Tuning a nanobody against a Sphingomonas VCBS repeat protein

The target is a VCBS repeat-containing protein from an unclassified Sphingomonas, possibly a single domain of it. Its site consists mainly of strands and loops, with polar, charged and hydrophobic side chains. All structures and outcomes here are computed, and none has been checked by experiment.

Target sequence: MIPFLAVALSLASLPSVSGDFDHDGKRDTAEVVKAAEGYKLLLRRGAALGKPLTLMSLADPANFYLGTAQSGEFATACGKGFGARGMRCNRPRVTLKGNELAFGFREASDGVAIWKGGRFDLVWLTD

Starting nanobody: QVQLQESGGGLVQAGGSLRLSCAASGNIDNIYNVGWYRQAPGKEREFVAAIRIFNVEDYADSVKGRFTISRDNAKNTVYLQMNSLKPEDTAVYYCASGRRKYWGQGTQVTVSS

Backbone model:
Amino acid sequence: MIPFLAVALSLASLPSVSGDFDHDGKRDTAEVVKAAEGYKLLLRRGAALGKPLTLMSLADPANFYLGTAQSGEFATACGKGFGARGMRCNRPRVTLKGNELAFGFREASDGVAIWKGGRFDLVWLTD
Amino acid sequence: QVQLQESGGGLVQAGGSLRLSCAASGNIDNIYNVGWYRQAPGKEREFVAAIRIFNVEDYADSVKGRFTISRDNAKNTVYLQMNSLKPEDTAVYYCASGRRKYWGQGTQVTVSS
Repeated sequence: MIPFLAVALSLASLPSVSGDFDHDGKRDTAEVVKAAEGYKLLLRRGAALGKPLTLMSLADPANFYLGTAQSGEFATACGKGFGARGMRCNRPRVTLKGNELAFGFREASDGVAIWKGGRFDLVWLTD
Repeated sequence: QVQLQESGGGLVQAGGSLRLSCAASGNIDNIYNVGWYRQAPGKEREFVAAIRIFNVEDYADSVKGRFTISRDNAKNTVYLQMNSLKPEDTAVYYCASGRRKYWGQGTQVTVSS
């Protein structure tokens, strides 16, 4: 009799969050999906479901988180003096209305996606 | 230069609740993220929950819907409300901040069947 080794399959769900990320009153969804190489952060706007936006690529989502931001005013990473030498800081501060898509790597950096002019600008707030 | 102090651990029956506290003191001006981690005997330390800049709440899948993290900025304290506790939640719970540069000494949580 060969003993059967039960292998516990731990299927961690990929990050996903919904909200009104472009402030148009319609529910949007951001999710991490498998891609040909690695993963992508996709955003599906309620106003344009057939035209998903790829916000960034990810090698490994294990420490990646998604959430929604509260309102406030914050210094950005470059506004705090972080960044490559000689780089101009074009956005030293950011003002959030609330419910923006927040994201980041749990033990490294935090960011937010801000809707402007038909696209999301990704703004990093920690180094 | 930052001190973190956990409290609120103990022994509780399965299905019960506990509230952990993580009080921060010292030079906390650059402390944006506070997280809870746990380590059971013979296992690696694992992420539980964090409250991040903008008060974004971040949870491990194993605790979503049961645990709630919150922050009281006036007291420089982060709370972990743990509900519907299970025996597999038994561990030493640590709070950490500053990209895990600063750690508390841990508080034991034991969930009996």

Residues are numbered sequentially along each chain, not by an antibody scheme. Mutations are always in the binder, and each candidate is made from and compared with the best design so far, initially the starting nanobody.

Problem. What does R52L+F54Y+V56N do in the binding loop CDR2?

Solution. Predicted affinity is lower, so the starting design stays. Binder R52 and V56 lie against target Y65, and binder F54 occupies a hydrophobic patch of target A69, F74, L96 and L125. The candidate has no reliable placement. Added polarity may suit these surfaces poorly, but no single mutation can be blamed.

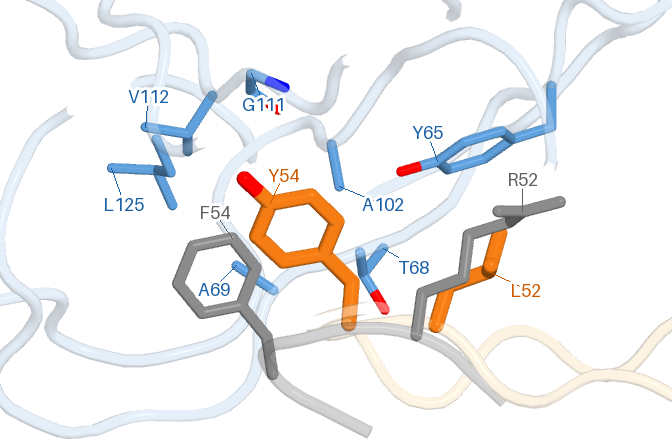
F54Y and R52L near target Y65, A69 and L125, with old side chains gray, new ones orange and target residues blue. Throughout, dashed lines are the polar contacts of just the one model drawn; the discussion ignores those that don't recur across predictions.

Problem. How does N33D+D58E+Y59F fare?

Solution. It is predicted to impair binding and is dropped. Originally, binder N33 in CDR1 hydrogen-bonds to target D110, while binder D58 forms a salt bridge with target R106, which binder Y59 only grazes. The new arrangement is uncertain, though an acid at 33 could repel target D110.

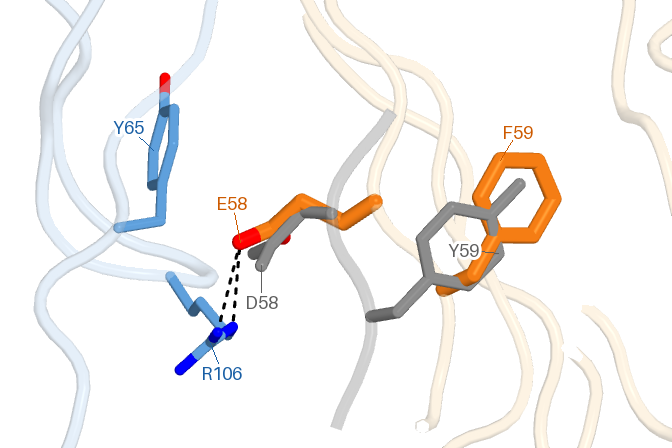
D58E and Y59F beside target Y65 and R106.

Problem. What follows from N33R+V56Y+D58F?

Solution. Predicted affinity is much higher, and all three mutations carry forward. Binder Y56 extends valine's contact with target Y65 to G67 and hydrogen-bonds to the T68 backbone. Binder F58 gives up a salt bridge but spreads across target N63, F64, Y65, F105 and R106. Binder R33 trades the bond to target D110 for contact with T126. Broader aromatic coverage plausibly helps, although the credit is shared.

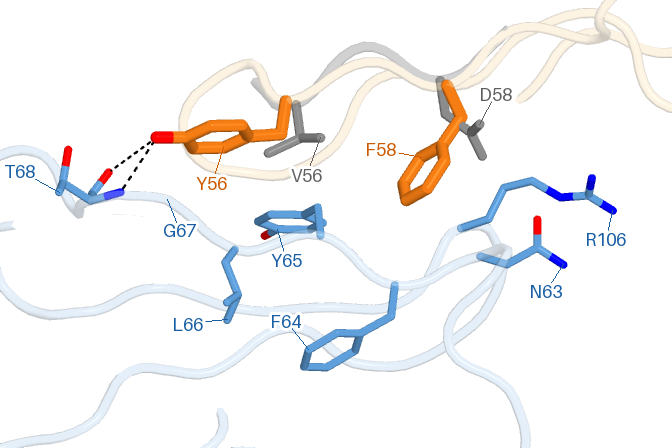
D58F and V56Y along target N63 to T68 and R106.

Problem. What is the effect of A50P+Y56F in CDR2?

Solution. The candidate is far less likely to bind, by the model, and is discarded without a dependable pose. Binder A50 only brushes target R106, but proline could distort the nanobody's backbone. Phenylalanine at 56 lacks the hydroxyl that probably bonds to the target T68 backbone. Either could matter.

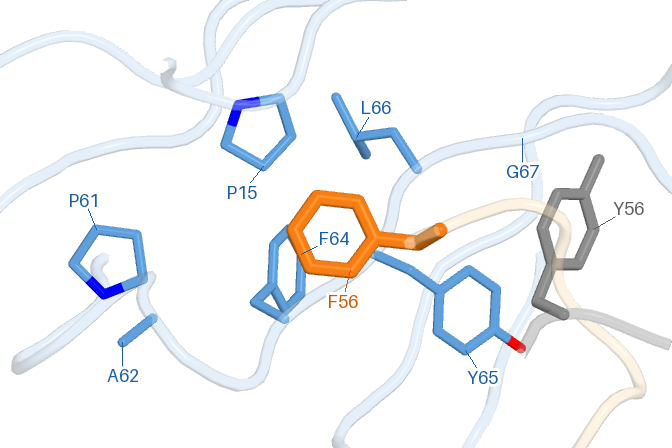
Y56F near target F64, Y65 and G67.

Problem. How does F54L+R99K+R100M, spanning CDR2 and CDR3, compare?

Solution. It is computed to be strongly unfavorable and is not kept. Binder F54 fills the hydrophobic patch, while binder R99 and R100 form salt bridges with target D127 and E107. No trustworthy complex emerges. Leucine may underfill the patch, and methionine cannot make a salt bridge.

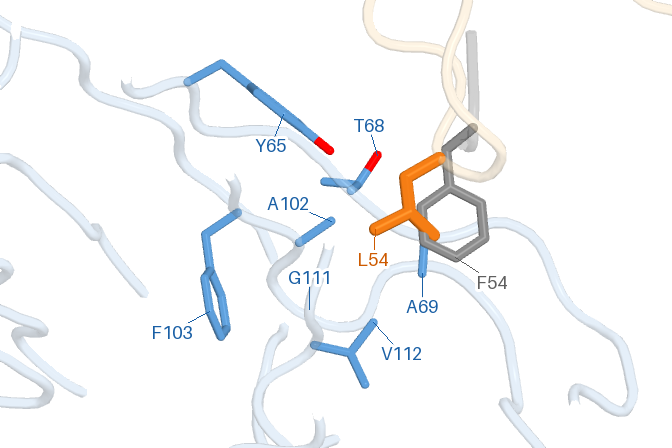
F54L among target Y65, A69, A102 and V112.

Problem. What happens with R33P+F58M?

Solution. Predicted affinity falls, and neither mutation stays. Binder P33 only skims target A108, where arginine rested on T126. Binder M58 retains target N63 and R106 but loses F64, Y65 and F105, suggesting that a flexible chain covers this surface less well than a ring.

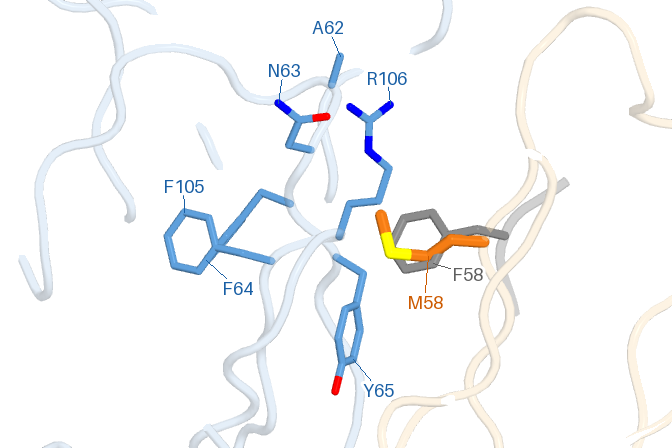
F58M near target F64, Y65, F105 and R106.

Problem. Where does R33E+F54S+Y56T lead?

Solution. It is predicted to impair binding severely and is set aside. The model cannot settle on a pose. Small polar side chains replace the binder rings that cover target F74 and Y65, probably sacrificing buried surface, while glutamate at 33 may bring negative charge near target D110.

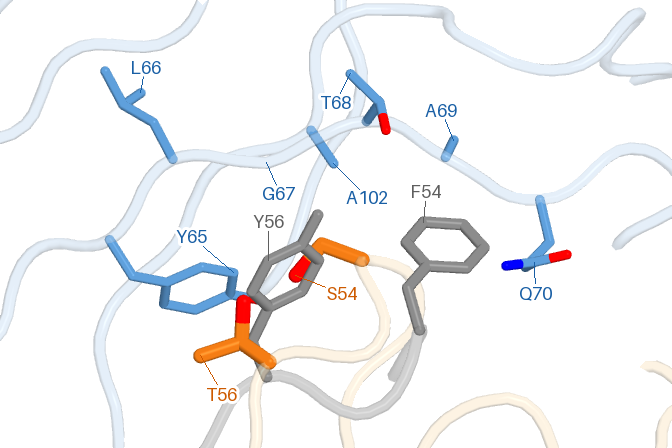
F54S and Y56T beside target Y65, G67, A69 and Q70.

Problem. What does I53V do on its own in CDR2?

Solution. The change is computed to be unfavorable, so isoleucine remains. Binder I53 touches target D110, L125 and T126, whereas valine, a carbon smaller, reaches only D110. The lost reach is a likely cause.

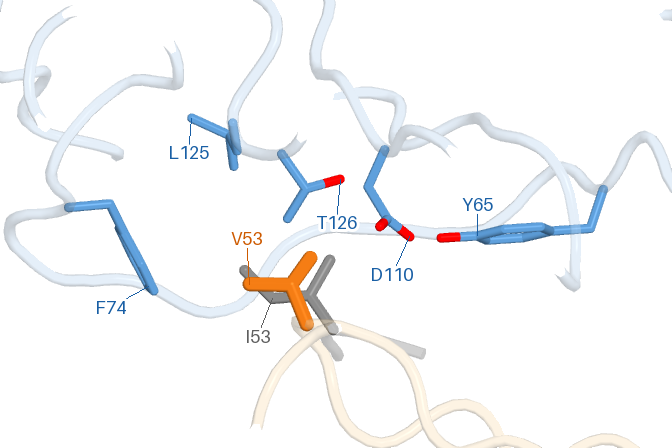
I53V near target D110, L125 and T126.

Problem. What comes of the charge reversal R52E?

Solution. Predicted affinity is much lower, and the mutation is rejected. Binder R52 lies against target Y65, forms a salt bridge with D110 and hydrogen-bonds to the backbone of F105, R106 and A108. The glutamate variant finds no convincing pose, plausibly because an acid is repelled by D110 and nearby backbone oxygens.

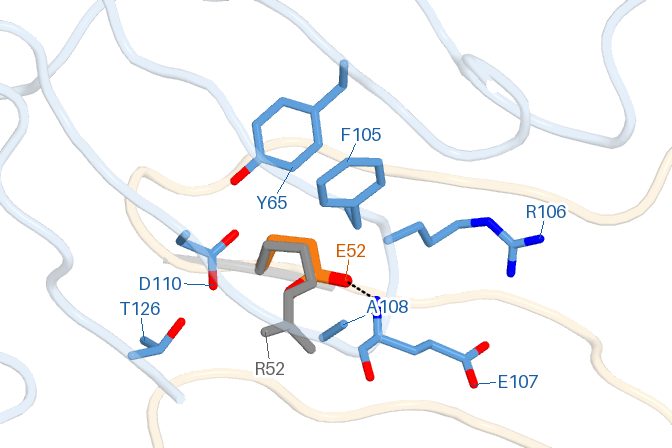
R52E near target Y65, R106, A108 and D110.

Problem. How does R52Y+F54I+Y56E perform?

Solution. The model makes it far less likely to bind, so it goes no further. Its placement is unresolved. It removes the binder arginine paired with target D110, the ring in the hydrophobic patch and the ring against target Y65, and these effects cannot be separated.

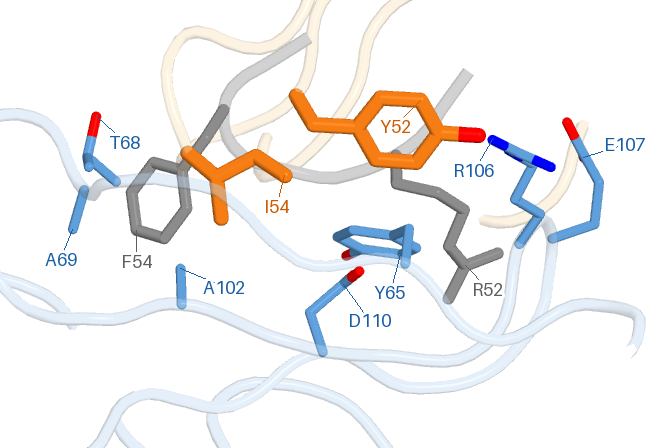
F54I and R52Y near target Y65, A69, R106 and D110.

Problem. What does I28T+D29F+R52A bring?

Solution. Predicted affinity is about unchanged, and the best design so far stands. Binder position 28 makes no lasting contact either way, F29 loses aspartate's salt bridge to target K80, and A52 loses arginine's hydrogen bonds. However, the nanobody shifts: its Y32 meets target F74 and A75, and its R33 bonds to the target F105 backbone. These contacts may compensate, so R52 appears dispensable in this combination.

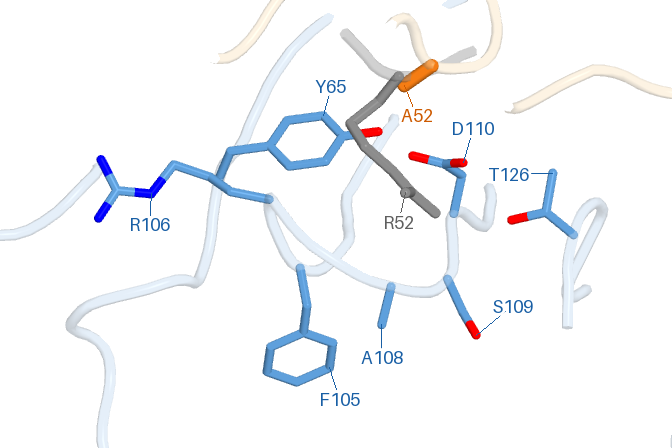
R52A near target Y65, F105 and D110.

Problem. What is the result of R33N+F58E+R99H?

Solution. It is computed to be highly unfavorable and is abandoned. Binder N33 regains the bond to target D110. Binder E58 forms a salt bridge with target R106 but loses the ring's other contacts, and binder H99 touches target D127 without arginine's salt bridge. The new polar contacts apparently cannot repay these losses.

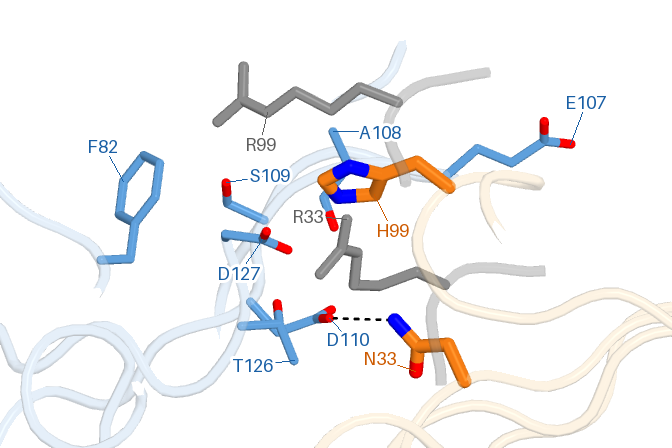
R99H and R33N near target A108, D110 and D127.

Problem. How does Y32D+R33S in CDR1 compare?

Solution. It is predicted to improve binding and becomes the best design so far. Binder Y32 had no stable partner, whereas D32 forms a salt bridge with target K80, replacing the one from binder D29. Binder S33 keeps contact with target T126 and adds a hydrogen bond to D110. Either mutation could contribute.

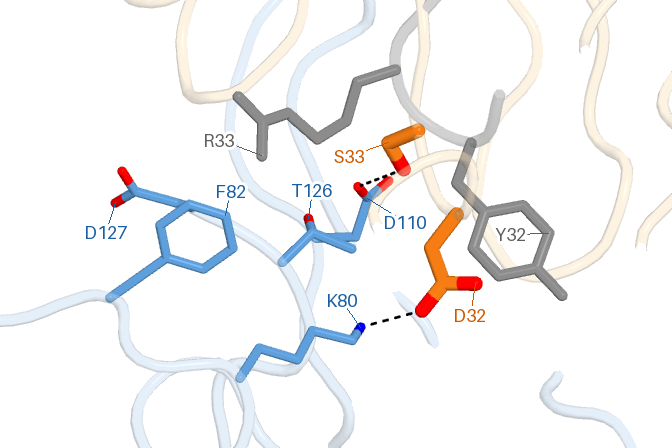
R33S and Y32D near target K80, D110 and T126.

Problem. What happens with S33R alone?

Solution. Predicted affinity is lower, so serine stays. Binder R33 bonds to the backbone of target R106, A108 and D127, but serine's bond to D110 disappears, and binder framework residues Y37 and F47 lose touch with target E107. The long side chain may gain its bonds at its neighbors' expense.

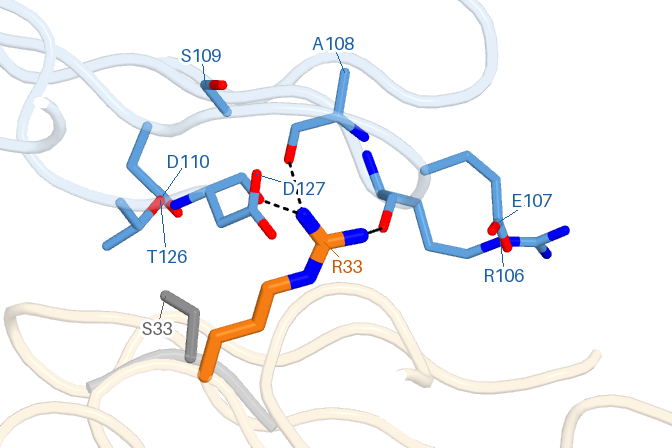
S33R near target R106, A108, D110 and D127.

Problem. What does D32W+S33H+A50E do?

Solution. It is predicted to impair binding greatly and is not retained. Binder W32 touches target K80 without a salt bridge, and binder H33 keeps target T126 but loses the D110 bond. Binder E50 reaches target R106 and E107, while binder R52 loses R106. Crowding and an acid beside E107 are possible causes.

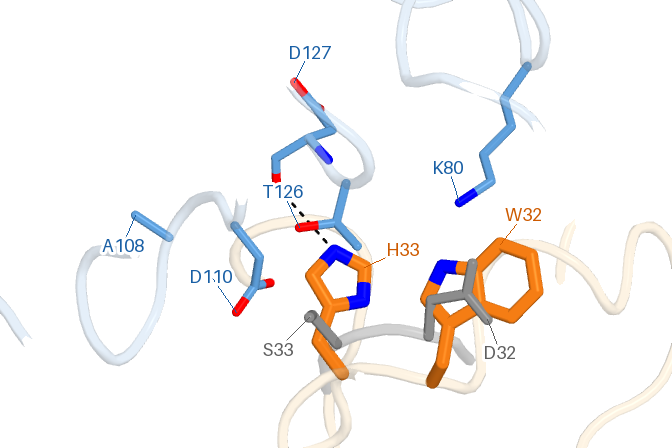
D32W and S33H near target K80, D110 and T126.

Problem. How does R52P+I53V+R100Y turn out?

Solution. Predicted affinity drops sharply, and the candidate is dropped. In a shifted pose, binder P52 retains only target Y65, binder V53 loses target T126, and binder Y100 has no lasting contact in place of the salt bridge to target E107. Losing the arginines beside these target acids may add to valine's cost.

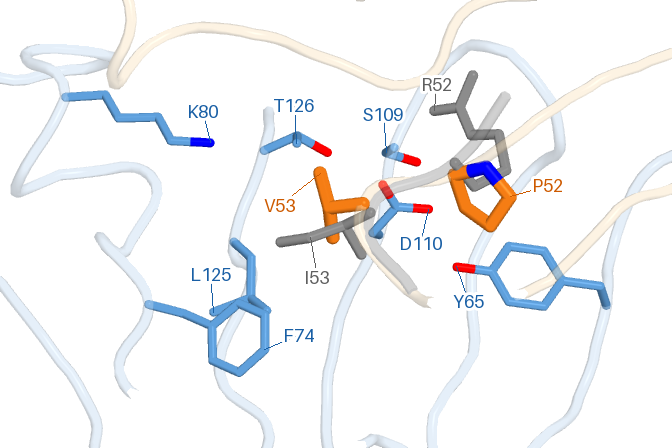
R52P and I53V near target Y65, D110 and L125.

Problem. What is the effect of I53H?

Solution. The candidate is more likely to bind, by the model, and histidine carries forward. Like isoleucine, binder H53 touches target D110 and L125, but it also hydrogen-bonds to K80 and D110. Its ring can both donate and accept hydrogen bonds, which seems to suit this charged spot, even though binder D32 loses its salt bridge to target K80.

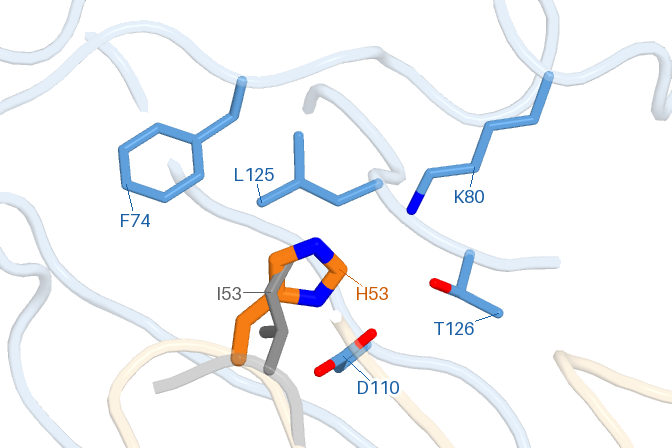
I53H among target K80, D110 and L125.

Problem. What does H53L do?

Solution. It is computed to be unfavorable, so histidine remains. Binder L53 rests against target D110, L125 and T126, and binder D32 recovers its salt bridge, but histidine's hydrogen bonds vanish. Bulk alone apparently cannot replace them.

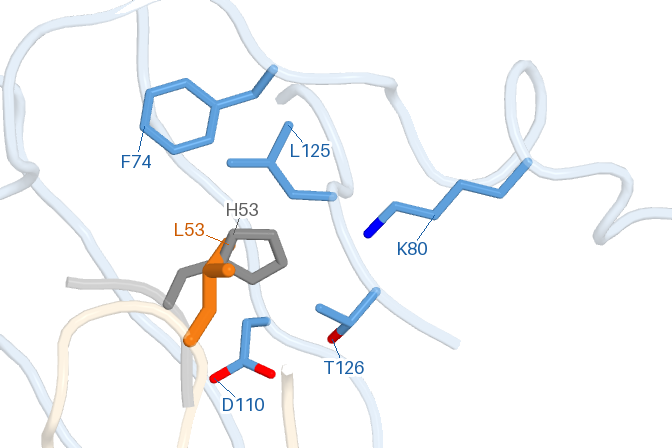
H53L among target K80, D110 and L125.

The best design overall carries Y32D+N33S+I53H+V56Y+D58F. Its modelled interface is confident, and its predicted affinity is much higher than that of the starting nanobody.

Final sequence: QVQLQESGGGLVQAGGSLRLSCAASGNIDNIDSVGWYRQAPGKEREFVAAIRHFNYEFYADSVKGRFTISRDNAKNTVYLQMNSLKPEDTAVYYCASGRRKYWGQGTQVTVSS

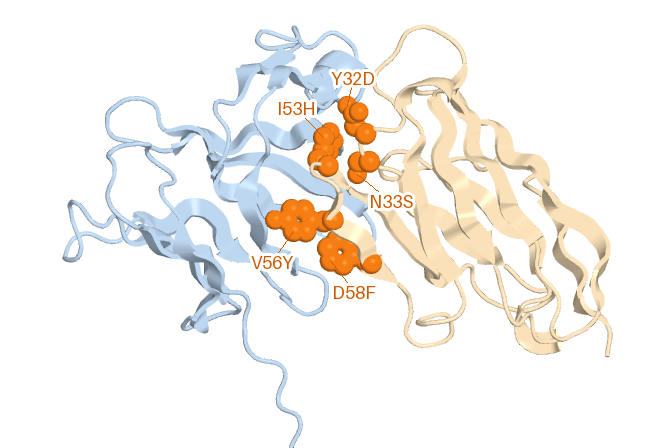
The whole final complex, with the target pale blue, the binder pale orange and side chains that differ from the start as orange spheres.

The predictions favor an interface carried by CDR2, with aromatic rings beside a polar cluster. Binder F54 fills the hydrophobic patch around target F74, L96 and L125, Y56 covers target Y65 and bonds to the T68 backbone, and F58 spans target Y65 and R106. These preferences come from combined mutations, as does the case for keeping binder R99 and R100.

Single mutations give firmer guidance. The predictions favor histidine over aliphatic residues at binder 53, facing target K80 and D110, and small, polar serine over arginine at 33, also facing D110. At 52 they favor arginine over glutamate, although alanine is tolerated in one shifted combination. They argue against acids near target D110, against shrinking the aromatic side chains, and against trading a ring's broad contact for a salt bridge.